The target is a cyclase from Actinomycetota, possibly a single domain of it.

Target sequence: MADQTESSIIIEATPAEVMAVVADLKNYPSWASAIKRVEIDESDKSGRPLRVTISIDAGAMRDTVSLAYDWSGSPDVVSWSLEDAKMLTAMDGAYEVREHPEGAEVSYRLTVDLSMPMLSMIKRKAEKDVVDSALKQLKKFVEEQ

Starting binder sequence: KKEKEKKKKEAKKILKRIFDFISSILDEFKDSDDPEERKEAEEEYREAQRIYEEKMEEIEKAQ

Backbone model:
Amino acid sequence: MADQTESSIIIEATPAEVMAVVADLKNYPSWASAIKRVEIDESDKSGRPLRVTISIDAGAMRDTVSLAYDWSGSPDVVSWSLEDAKMLTAMDGAYEVREHPEGAEVSYRLTVDLSMPMLSMIKRKAEKDVVDSALKQLKKFVEEQ
Amino acid sequence: KKEKEKKKKEAKKILKRIFDFISSILDEFKDSDDPEERKEAEEEYREAQRIYEEKMEEIEKAQ
Repeated sequence: MADQTESSIIIEATPAEVMAVVADLKNYPSWASAIKRVEIDESDKSGRPLRVTISIDAGAMRDTVSLAYDWSGSPDVVSWSLEDAKMLTAMDGAYEVREHPEGAEVSYRLTVDLSMPMLSMIKRKAEKDVVDSALKQLKKFVEEQ
Repeated sequence: KKEKEKKKKEAKKILKRIFDFISSILDEFKDSDDPEERKEAEEEYREAQRIYEEKMEEIEKAQ
């Protein structure tokens, strides 16, 4: 917990509307610029993704990752952890969505590690870039629906 | 073997991509208004370069 980068944003939509977008992983390539393809490998009985394979392409960062999703905090929280990758050795994170007078407050927490160690400045900047970009793109996509 | 050299080539390619990613992050600090950020970025770049070379050597020596 203490080592995760976190940011928050206010999205002018209900928490349920935001979480519906967050849960629709197959649609991420349509709004998250770094995500090129998503394959749902396993779903729970409700149809929520449990294991997914994601193709990431963000310039110099290109990897295909397998993630395990945890819905035990639904509807407020969804989290995931890395199961397999080529460049990445950790990609663990969570979205948390809460009521806000203007809509929903959405928090994104993330830890990223590579098979070549990153020093603290590199790691913090890389994590912050991913988190801030994801929140900004989510806000834009949700609010433009 | 050819199989060993193919595996080494792929591992080196992945390591090179990681180093390129790290370098691209550090490049963003070259224009920082904070001289301490510029200094820290340069130090982290040199350390990343050292680690990169060390891991390249480890891959070359691997069986």

All structures and binding effects described here are computed, not measured.

The first variant combines I14L, E28W and E37L and is inferior by the score to the starting design, which remains the baseline. In that design, binder I14 rests against target K86 and M87, and binder E28 forms a salt bridge with target K125. Tryptophan cannot supply that charge pairing, a possible cause, but the variant is not placed reliably enough to assign blame.

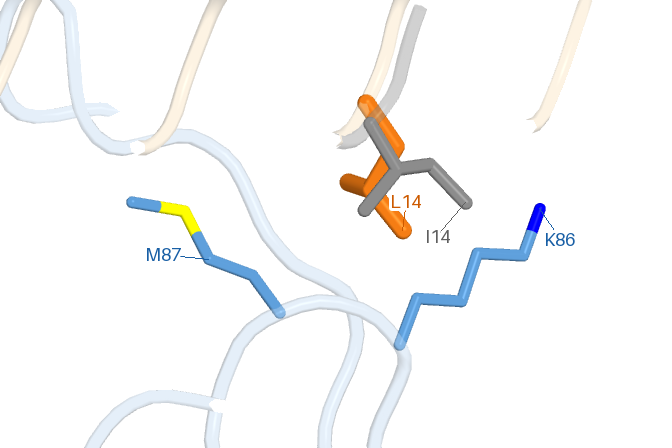
Binder swap I14L is shown near target K86 and M87, with the old side chain gray, the new one orange and target residues blue. Dashes in these pictures mark polar contacts in a single prediction; the discussion ignores those that don't recur across predictions.

With E37L, E40Q and A48T, computed binding goes up, and all three swaps enter the baseline. On the binder's second helix, T48 settles against target M116, which alanine only grazes, although binder I22 loses its contact with that methionine. Binder Q40 keeps the contact with target M121, and position 37 still just brushes it. Better filling beside M116 or less charge beside M121 could help, but neither effect is isolated.

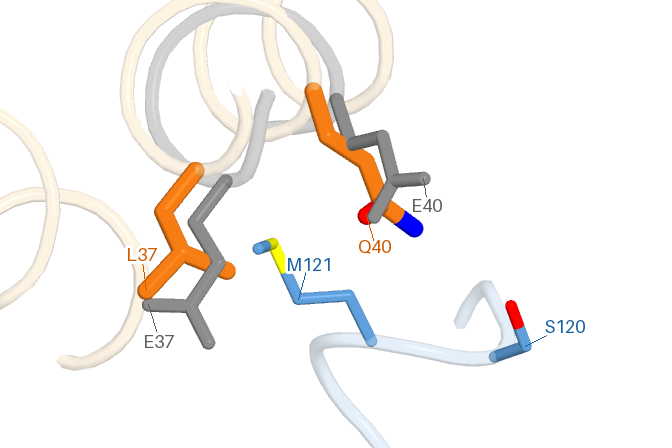
Binder swaps E40Q and E37L are shown with target S120 and M121.

The combination F29E, L37V and I51G comes out far behind in the prediction. Baseline F29 lies against target M121 and K125, and baseline I51 against target M116 and P117. No dependable arrangement emerges for the variant, which plausibly suffers from losing nonpolar surface at both places; glycine may also destabilize the second helix.

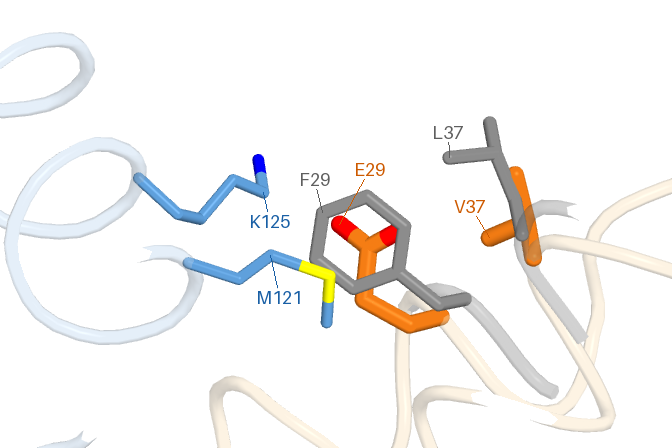
Binder swaps F29E and L37V appear beside target M121 and K125.

R17D, F21W and T48F together are disfavored by the calculation. Aspartate removes the positive charge of binder R17 from beside target R62, but binder K13 then approaches that arginine. Binder W21 adds target A60 and M87 to its neighbors, and F48 stays on target M116. Nearby, binder I22 trades target M118 for L114 and binder I25 loses target I122, suggesting that the larger rings disturb the surrounding fit.

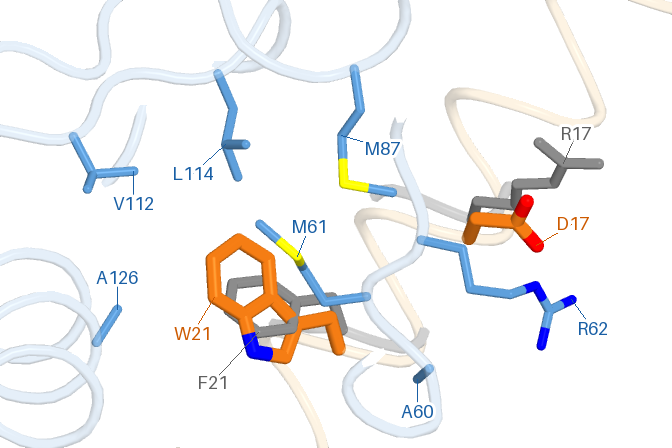
Binder swaps F21W and R17D are drawn with target residues including A60, M61, R62, M87 and L114.

Q40Y alone makes the modelled interaction much weaker. The tyrosine still meets target M121, but binder E44 loses its packing there and its hydrogen bonds to the backbone of target M121 and I122. The bulky ring seems to displace a valuable neighbor.

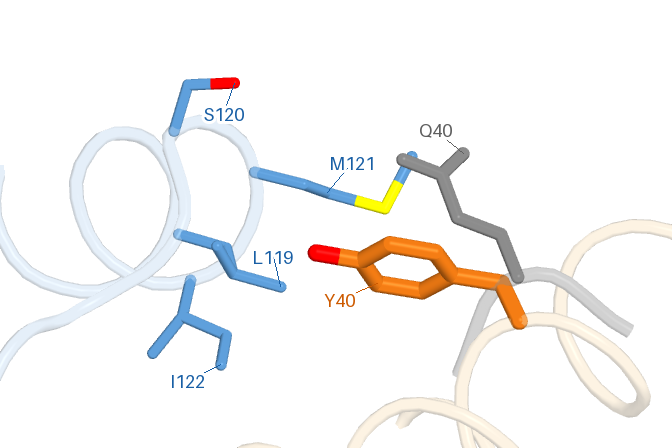
Binder swap Q40Y is shown beside target L119 through I122.

A variant carrying I18N, E44L and T48F is far inferior by the score and has no well-defined binding mode. Baseline I18 sits among target M87, L114 and M116, a nonpolar setting that should suit asparagine poorly. Leucine, meanwhile, cannot reproduce the hydrogen bonds from binder E44 to the target backbone. Either loss could matter, as could the added bulk at binder position 48.

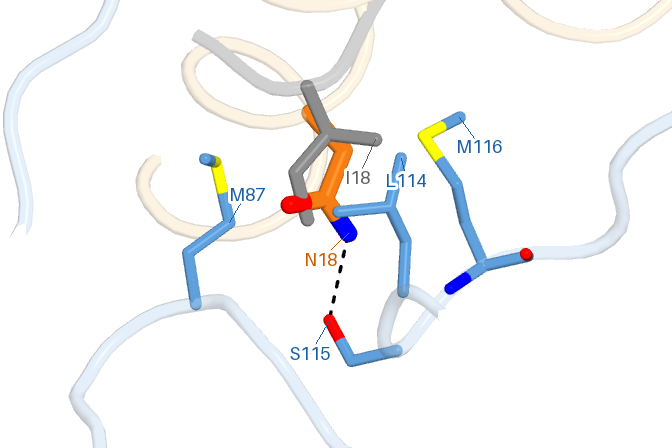
Binder swap I18N is shown among target M87, L114, S115 and M116.

F29Y leaves computed binding essentially unchanged, so the baseline keeps phenylalanine. Both rings lie against target M121 and K125, and the added hydroxyl finds no hydrogen-bond partner on the target. Binder R17 is no longer close to target R62, without evident benefit.

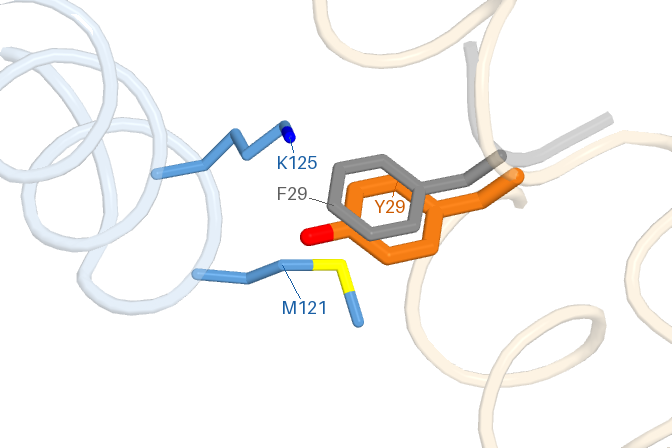
Binder swap F29Y appears with target M121 and K125.

The calculation strongly disfavors I14A, F21L and Y52K in combination. In the baseline, I14 contacts target K86 and M87, F21 contacts target M61, L114 and A126, and Y52 contacts target M116. Shrinking the first two and putting a charge on the third probably erodes hydrophobic packing, though the variant's placement is too uncertain to show how.

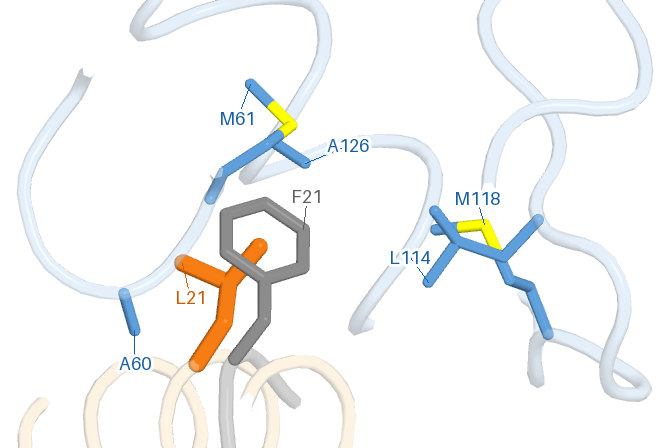
Binder swap F21L is drawn with target A60, M61, L114, M118 and A126.

With F21S alone, computed binding goes down sharply, and the binder no longer docks convincingly. A small, polar serine cannot span target M61, L114 and A126 as the phenyl ring does. This isolated swap points to F21 as an anchor of the binder's first helix.

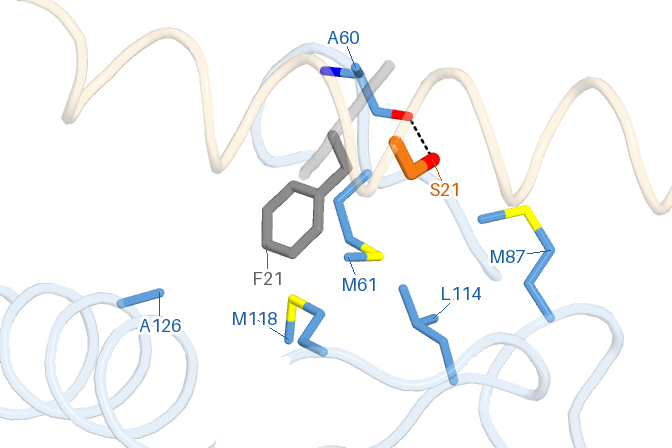
Binder swap F21S is shown with target residues including M61, L114 and A126.

F21A, F29Y and E47D together fall far behind the baseline in the prediction. Binder A21 reaches only target A60, and the shorter D47 loses its hold on target L119. Binder Y29 now hydrogen-bonds to target D129 and the backbone of A126, but this does not compensate. Since F29Y alone is neutral and F21S alone is very costly, the missing ring at position 21 is the likeliest cause.

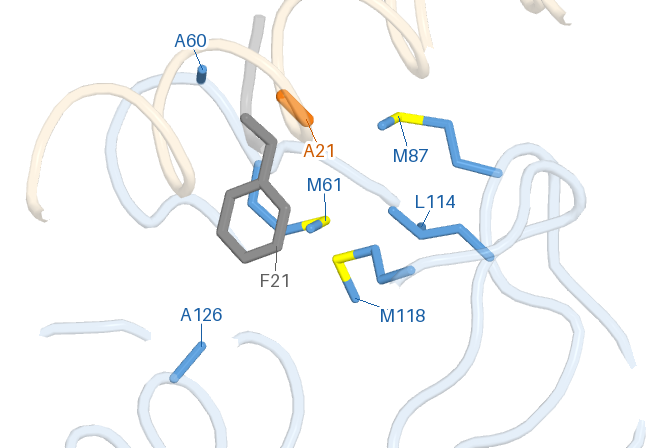
Binder swap F21A appears with target residues including A60, M61, L114 and A126.

The modelled interaction gets weaker with I18S, F29W and T48V. Binder S18 retains target L114 and M116 but loses M87, while binder W29 adds target I122 and V48 remains on target M116. Binder E44, though unchanged, loses its hydrogen bonds to the target backbone. That indirect loss may count alongside the reduced packing at position 18.

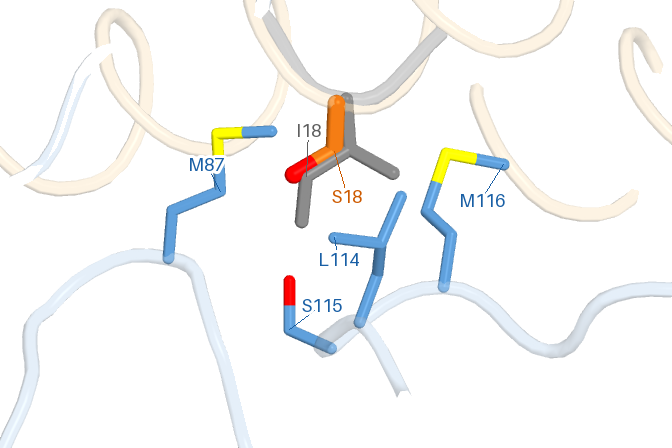
Binder swap I18S is drawn beside target M87, L114, S115 and M116.

The single swap I22F comes out far ahead in the prediction and joins the baseline. Isoleucine at this first-helix position touches target M118 and I122; phenylalanine keeps both and extends to L114, M116 and P117. The broad ring appears to fit this largely nonpolar stretch and to seat its neighbors better. Binder L26 gains target M121, binder K55 gains target P117, and binder E44 adds a hydrogen bond to the backbone of target S120.

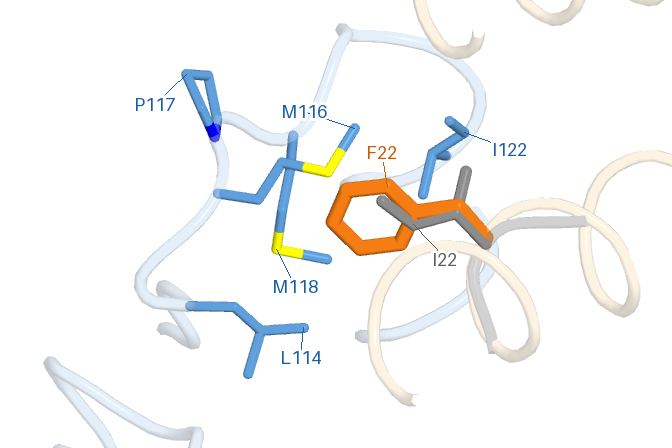
Binder swap I22F is shown with target L114, M116, P117, M118 and I122.

E44K is far inferior to the new baseline by the score. Lysine still lies along target L119 and M121, but the hydrogen bonds to the S120 side chain and the backbone of S120, M121 and I122 disappear. These target residues begin a helix, where exposed backbone NH groups typically welcome a carboxylate. Lysine, positive and unable to accept such bonds, is presumably a poor cap.

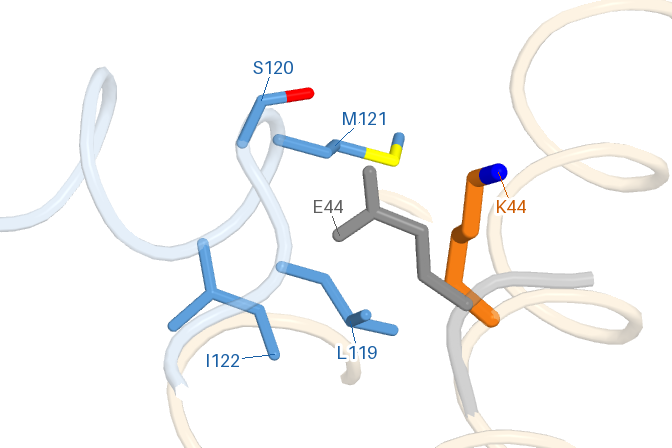
Binder swap E44K appears beside target L119 through I122.

K55R comes out level in the prediction and is not carried forward. Lysine contacts target M116 and P117, whereas arginine keeps P117 and exchanges M116 for a hydrogen bond to the backbone of target S115. The gain and loss may roughly cancel.

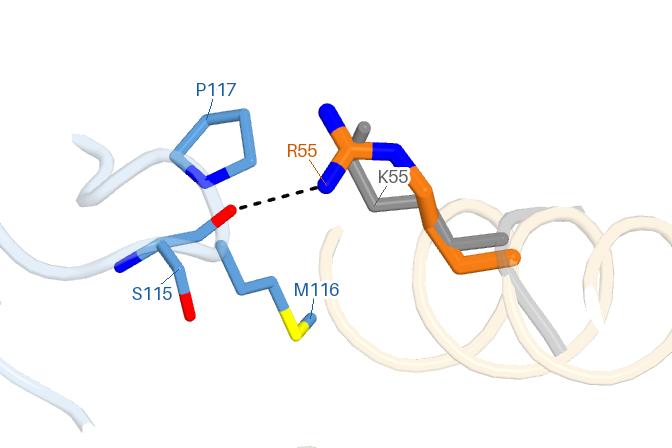
Binder swap K55R is drawn with target S115, M116 and P117.

Combining L26M, F29W and Q40Y sends computed binding far down. All three baseline residues touch target M121, so changing them together may crowd it, although no trustworthy complex is available to check. Q40Y is very costly by itself on the earlier baseline and could account for much of the drop.

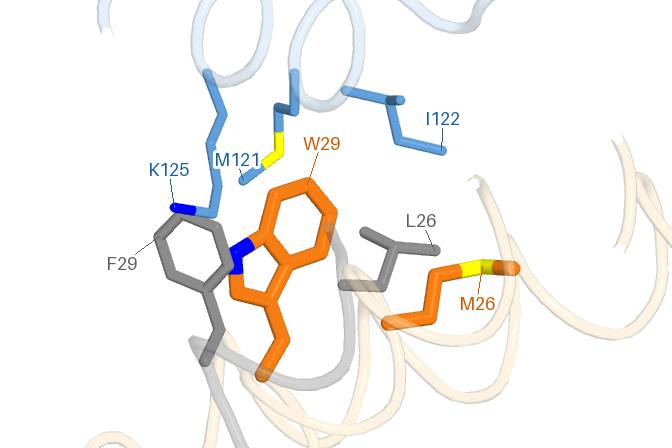
Binder swaps F29W and L26M are shown near target M121, I122 and K125.

F29A is disfavored by the calculation. Alanine preserves contact with target M121 but no longer reaches K125, suggesting that the ring is useful for covering the nonpolar stem of that lysine. Binder E28 also ceases to sit near the like-charged target D129, but any relief is insufficient.

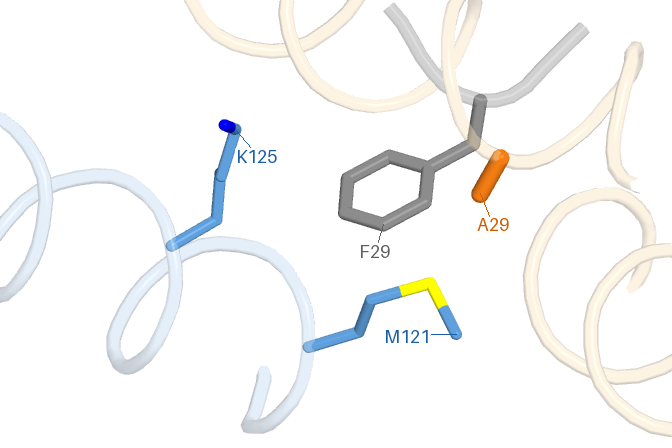
Binder swap F29A appears next to target M121 and K125.

For I18N, L26Y and E47M, the modelled interaction gets much weaker, and the binder's position is unresolved. Asparagine again replaces an isoleucine facing target M87, L114 and M116, while tyrosine may be too large where binder L26 meets target M121 and I122. Neither effect can be separated from that of replacing binder E47 beside target L119.

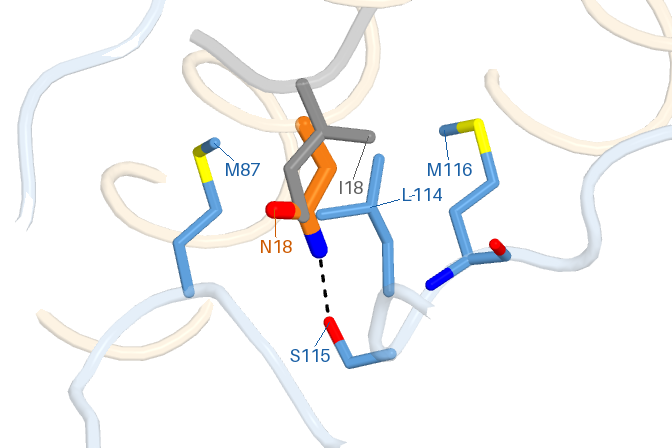
Binder swap I18N is drawn with target M87, L114, S115 and M116.

A variant with I18M, F22Q and Q40E is about equal by the score, and the baseline stands. Binder M18 keeps the isoleucine's partners and adds target S115, while binder E40 stays on target M121. Binder Q22 covers less than the ring but retains target M118 and I122 and hydrogen-bonds to the backbone of M116, a residue that binder F19 now also touches. These gains may offset the lost aromatic packing.

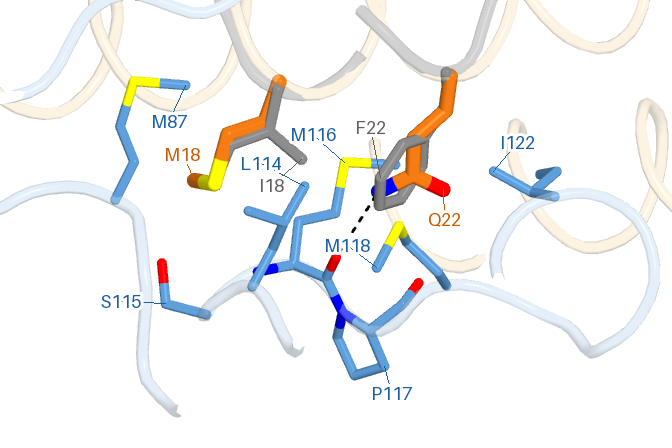
Binder swaps F22Q and I18M are shown with target M87, L114 through M118, and I122.

I18V, I25V and K55F are jointly far inferior by the score. Binder V18 loses target L114, and binder V25 loses target I122 and A126, while F55 keeps the lysine's partners. Binder F21 also parts from target M61 and L114, and F22 from target M116. Each valine is only one carbon smaller than isoleucine, yet together they may loosen the first helix's hydrophobic face.

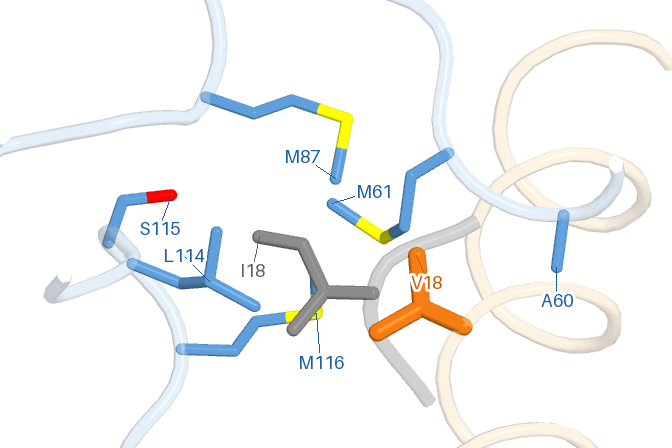
Binder swap I18V appears with target residues including M61, M87, L114 and M116.

The best design overall carries I22F, E37L, E40Q and A48T. It is far superior to the start by the score, and its interface is predicted with confidence.

Final binder sequence: KKEKEKKKKEAKKILKRIFDFFSSILDEFKDSDDPELRKQAEEEYRETQRIYEEKMEEIEKAQ

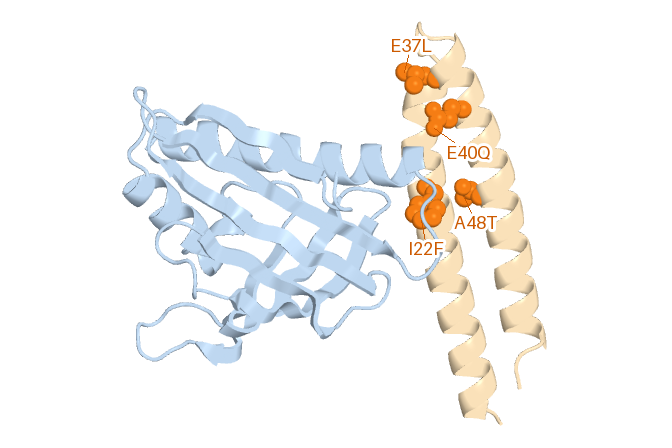
The whole final complex shows the target in pale blue and the binder in pale orange, with side chains that differ from the start as orange spheres.

The predictions favor a continuous hydrophobic face on the binder's first helix, set against the target's methionine-rich surface. Single swaps support phenylalanine at 21, against target M61, L114 and A126; phenylalanine at 22, against target L114, M116, P117, M118 and I122; and phenylalanine or tyrosine at 29, against target M121 and K125. Combined swaps suggest, less firmly, keeping binder I18, I25 and L26. Methionine at 18 and glutamine at 22 are tolerated together alongside E40, so a polar group may be acceptable where it finds a backbone partner.

On the second helix, the predictions favor glutamate at 44 to cap the target helix at S120 through I122, with glutamine or glutamate at 40. Binder I51, Y52 and K55 cover the target loop around M116, and arginine serves about equally at 55. The clearest things to avoid are a small polar residue at 21, alanine at 29, tyrosine at 40 and lysine at 44. Smaller or polar residues at 18 occur only in disfavored combinations, and every variant seen to lose the backbone hydrogen bonds of binder E44 has weaker predicted binding.